Designing a nanobody against an acyl carrier protein

Our target is an acyl carrier protein from Lactobacillales, a small, acidic protein that holds growing chains during fatty acid synthesis.

Its sequence is: MTFEKIQAIIVDQLDKEEAEVQLTTNFREDLEADSLDLFQIINDIEDEFDIKIETEEGLNTVQDIVNFVEAELKNK

Our binder is a nanobody, which starts as: QLQLVESGGGLVQAGGSMRLSCAASRNIIDYTMGWHRQAPGKQRELVAKIRGTRTYYADSVKGRFTISRDNTKNTVYLQMNSLKVEDTAVYYCAAGFGPNDPIYWGQGTQVTVSS

The site centres on the target's Asp34, Ser35, Leu36 and Asp37, where a loop runs into a helix, with Phe39 a little further along. It offers negative charge right beside a hydrophobic patch. Residues are numbered sequentially along each chain, without an antibody numbering scheme. Every structure and binding effect here is computed rather than measured.

1. We begin with Gly98Tyr in the binder's CDR3, and the binder is now predicted to bind the target less readily. Gly98 makes a backbone-to-backbone hydrogen bond with the target's Ser35, whereas the tyrosine variant has no reliable pose. Glycine allows backbone angles that other residues resist, so this loop may need it to make that bond. We keep the starting design.

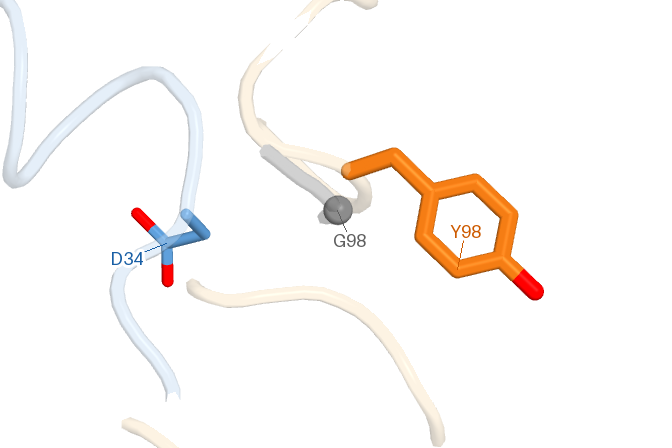
Gly98Tyr beside the target's Asp34, with the old side chain in gray, the new one in orange and the target in blue. Here and below, any dashes link polar atoms that lie close in one sampled model; a bond that most other predictions lack is treated as absent in the text.

2. Arg54Val in CDR2, together with Ile103Phe in CDR3, is expected to leave the binder far less able to bind. Arg54 bonds to the target's Leu14 backbone and pairs with its Asp15, while Ile103 rests against its Ser35, Leu36 and Phe39. The variant cannot be placed with confidence, and either lost charge or added bulk could be responsible.

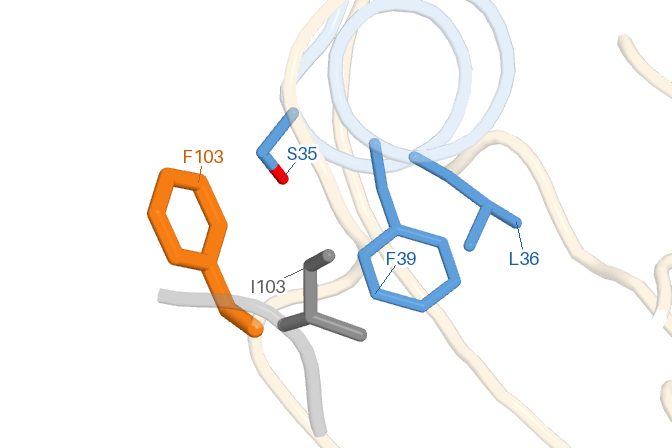
Ile103Phe laid onto the earlier pose, with the target's Ser35, Leu36 and Phe39.

3. The variant with Arg51His in CDR2 and Ala94Ile in CDR3 is predicted to engage the target far less strongly than the best design so far. Arg51 forms salt bridges with the target's Asp34 and Asp37 and bonds to its Glu32 backbone, while Ala94 lies against its Leu36. No convincing pose remains. Histidine is shorter and mostly neutral, and isoleucine may crowd the interface, but we cannot separate the effects.

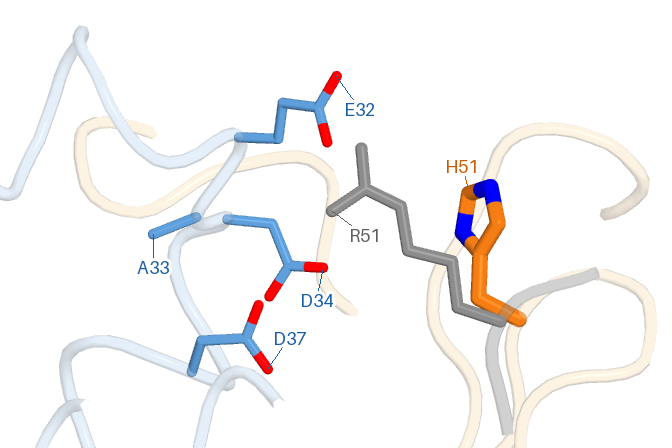
Arg51His laid onto the earlier pose, with the target's Glu32, Asp34 and Asp37.

4. With Gly98Gln, the modelled binder takes hold of the target less readily. Glycine's backbone bond to the target's Ser35 again gives way to an uncertain pose. Since a flexible, polar side chain fares like an aromatic one, losing glycine may be what matters in this version of CDR3.

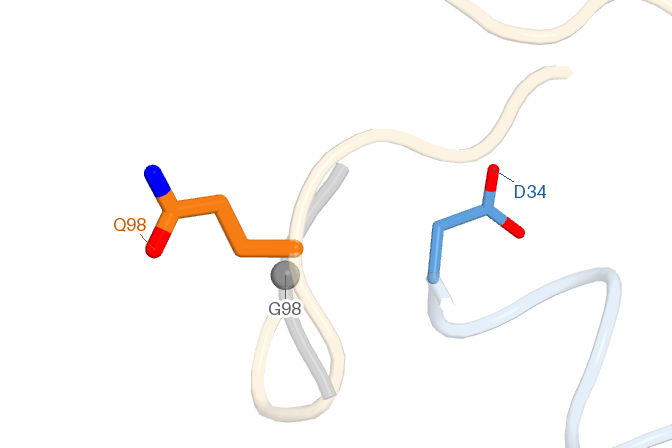
Gly98Gln beside the target's Asp34.

5. Arg51Leu on its own is expected to leave the binder far less able to bind. Leucine can neither pair with the target's Asp34 and Asp37 nor offer a side-chain hydrogen bond to its Glu32 backbone, and no dependable pose emerges. This time the substitution is isolated, suggesting that these acidic groups call for a long, positive partner.

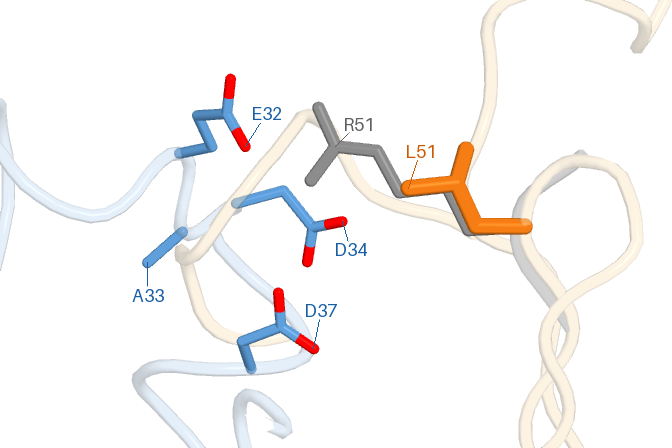
Arg51Leu laid onto the earlier pose, with the target's Glu32, Asp34 and Asp37.

6. The Lys49Ser variant is computed to engage the target far less strongly than the best design so far. From CDR2, Lys49 makes a salt bridge with the target's Asp37 and hydrogen bonds to its Gln13. Serine probably has too little reach, as well as no charge, and the variant's placement is uncertain.

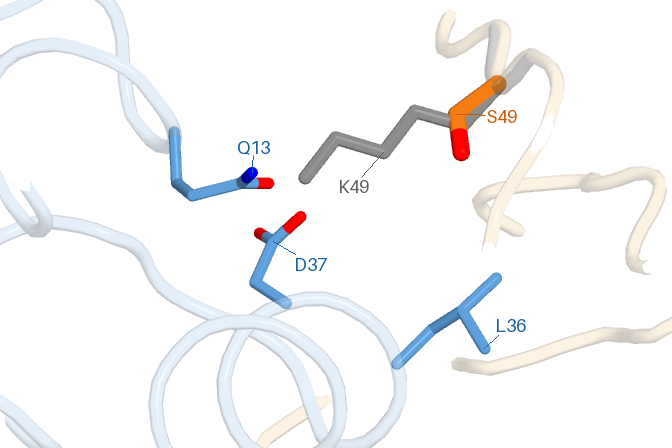
Lys49Ser laid onto the earlier pose, with the target's Gln13, Leu36 and Asp37.

7. Give CDR3 the substitution Pro99Ala, and predicted binding is about as before. Proline leans on the target's Arg28, while alanine only grazes that residue and its surroundings. Elsewhere, the binder's Leu46 gains a backbone hydrogen bond to the target's Gln40. The ring seems dispensable here, but with no clear gain we stay with the starting design.

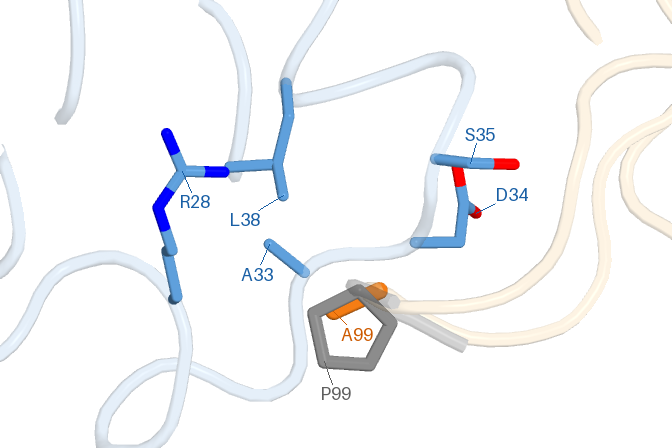
Pro99Ala among the target's Arg28, Ala33, Asp34, Ser35 and Leu38.

8. Thr32Val in CDR1, with Phe97Arg in CDR3, is expected to leave the binder better able to bind. Valine gives up threonine's hydrogen bond to the target's Asp34 but still packs there, and now also meets its hydrophobic Leu36. Where Phe97 only brushed the surface, Arg97 bonds through its backbone to the target's Ser35. The binder's Gln43 gains hydrogen bonds to the target's Asn43 and Asp47, while its Lys49 loses bonds to the target's Gln13 and its Arg54 loses the salt bridge. Neither substitution can take sole credit, and we carry both forward.

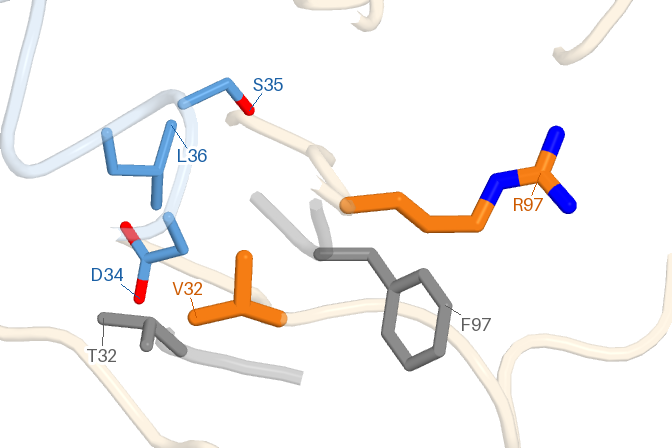
Thr32Val and Phe97Arg with the target's Asp34, Ser35 and Leu36.

9. With Gly34Ser in CDR1, the binder is now predicted to bind far less readily. Both glycine and serine only skim the target's Leu36, but the binder's His36 loses its packing on that leucine. The binder's Gln43 also trades its hydrogen bonds to the target's Asn43 and Asp47 for bonding to Glu46. Even a small side chain here may disturb how the framework sits.

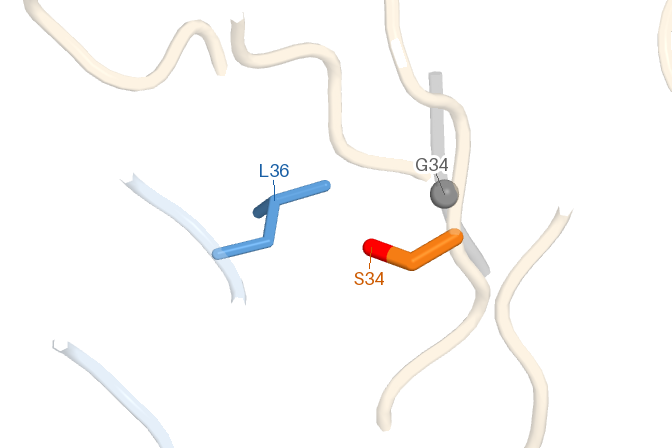
Gly34Ser beside the target's Leu36.

10. Lys49Tyr is expected to leave the binder far less able to bind. In the best design so far, Lys49 forms salt bridges with the target's Asp34 and Asp37. Tyrosine has length and a hydroxyl group, yet yields no trustworthy pose, which points to charge as the missing ingredient.

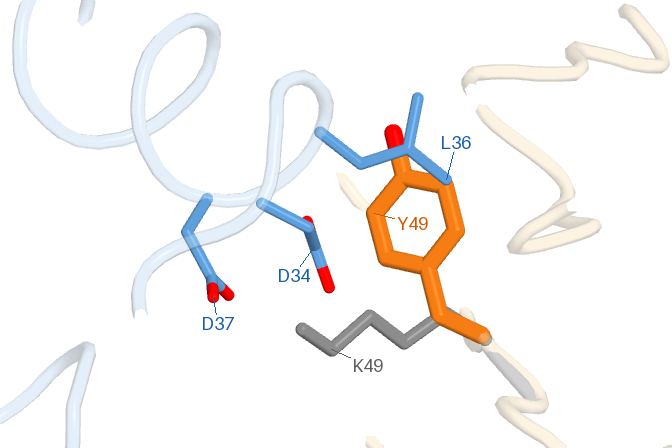
Lys49Tyr laid onto the earlier pose, with the target's Asp34, Leu36 and Asp37.

11. The variant combining Ala94Val and Pro99Tyr is predicted to engage the target far less strongly than the best design so far. Ala94 lightly touches the target's Leu36, and Pro99 sits against its Arg28 and Leu38. Both substitutions add bulk to CDR3, so crowding may explain why the variant finds no clear pose, though we cannot say at which position.

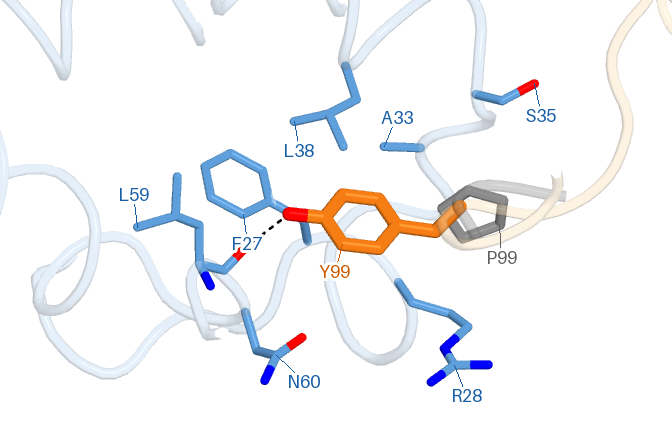
Pro99Tyr among target residues including Phe27, Arg28, Leu38 and Leu59.

12. With Lys49Val, the modelled binder takes hold far less readily. A short hydrocarbon cannot replace lysine's salt bridges to the target's Asp34 and Asp37, and the pose is again unresolved. Small polar, aromatic and aliphatic replacements all fare badly here, and all lack a positive charge.

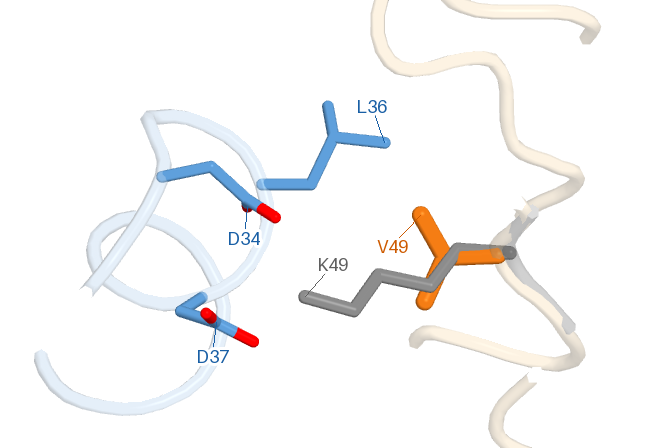
Lys49Val laid onto the earlier pose, with the target's Asp34, Leu36 and Asp37.

13. Gly34Leu is expected to leave the binder far less able to bind. We might imagine leucine packing well against the target's Leu36, which glycine hardly touches, but no credible pose results. Taken with the serine variant, this suggests that the space beside the binder's Gly34 needs to stay open.

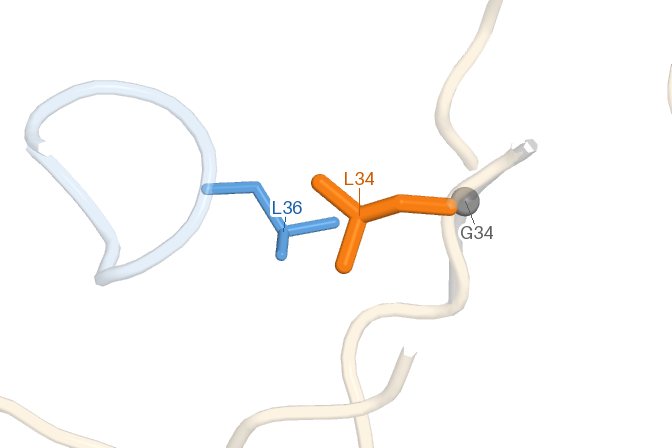
Gly34Leu laid onto the earlier pose, with the target's Leu36.

14. The Arg97Tyr variant is computed to engage the target about as strongly as the best design so far. The binder adopts a different pose, in which Tyr97 has no lasting contact to replace arginine's backbone bonds to the target's Ser35. These contacts do not explain the unchanged outcome, and the substitution is not carried forward.

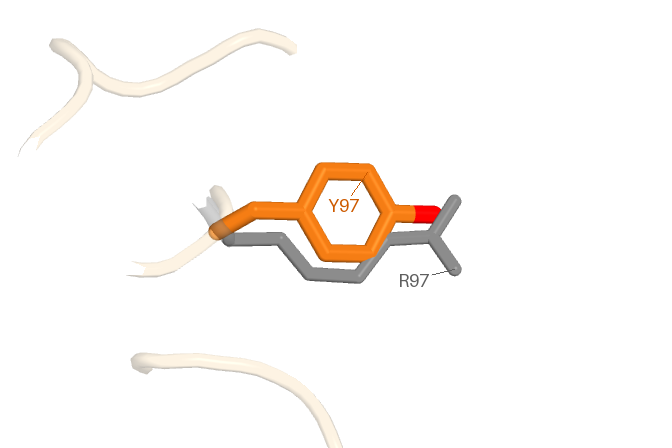
Arg97Tyr, with the old binder laid onto the new pose and no target residue close enough to draw.

15. With Arg97Gln, the binder is now predicted to bind more readily. Glutamine makes the same backbone hydrogen bonds to the target's Ser35 as arginine does, so the contacts offer no explanation. Perhaps a shorter, neutral polar side chain suits the loop better. We carry Gln97 forward.

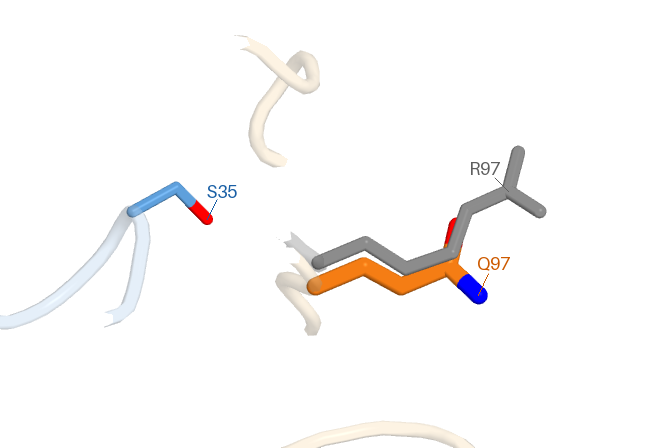
Arg97Gln beside the target's Ser35.

16. Gly98Tyr, made in the current design, is expected to leave the binder better able to bind. Glycine here only brushes the target's Asp34 and Ser35, whereas tyrosine packs against its Arg28, a good partner for an aromatic ring. The binder's Pro99 gains packing on the target's Phe27, Ala33 and Asp34, although its Arg44 and Asn100 lose contacts with the target's Phe39 and Glu29, respectively. Why does this differ from variant 1? The backbone bond to Ser35 now comes from binder position 97, which may free position 98 to take a side chain. We keep Tyr98.

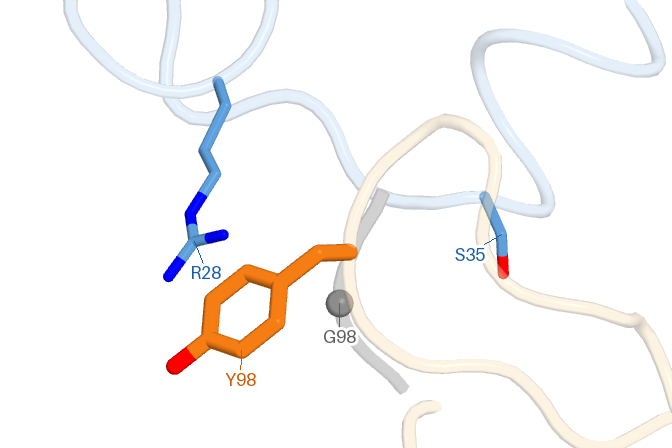
Gly98Tyr with the target's Arg28 and Ser35.

17. The variant with Val32Thr and Tyr98Arg is predicted to engage the target less strongly than the best design so far. The pose changes: binder residue 32 leaves the target's Asp34 and Leu36 for its Phe39 and Asn43, and residue 98 leaves the target's Arg28 for a salt bridge with its Asp47. Repulsion between the arginines might contribute, but the substitutions come together, and we keep neither.

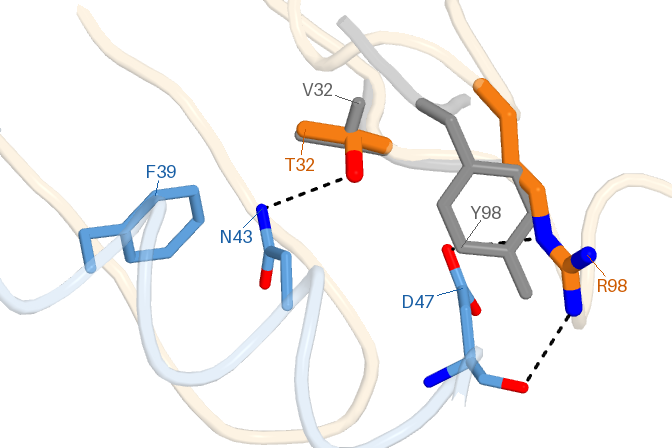
Val32Thr and Tyr98Arg with the target's Phe39, Asn43 and Asp47, the old binder laid onto the new pose.

The best design overall is therefore variant 16. It carries Thr32Val, Phe97Gln and Gly98Tyr, and is predicted to bind far better than the start, with a confidently modelled interface.

Its sequence is: QLQLVESGGGLVQAGGSMRLSCAASRNIIDYVMGWHRQAPGKQRELVAKIRGTRTYYADSVKGRFTISRDNTKNTVYLQMNSLKVEDTAVYYCAAGQYPNDPIYWGQGTQVTVSS

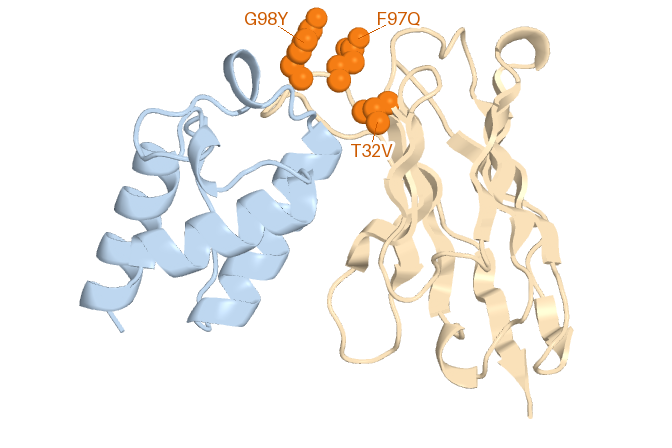
The whole final complex, with the target pale blue, the binder pale orange and the side chains of Val32, Gln97 and Tyr98 as orange spheres.

So what does this target want from a binder? The predictions favor long, positive side chains at binder positions 49 and 51, facing the acidic patch formed by the target's Asp34 and Asp37. The favored design covers the target's Leu36 and Phe39 with its own Val32, His36, Ile103 and Trp105, though no variant tests these individually. In CDR3, the predictions favor Gln97, its backbone bonded to the target's Ser35, and in that setting an aromatic Tyr98 against the target's Arg28.

They argue against removing the charge at binder position 49 or 51, or adding a side chain at position 34, and, less certainly, against extra bulk at 94, 99 and 103. They also favor judging each substitution in context, because the same tyrosine that lowers predicted binding in one design raises it in another.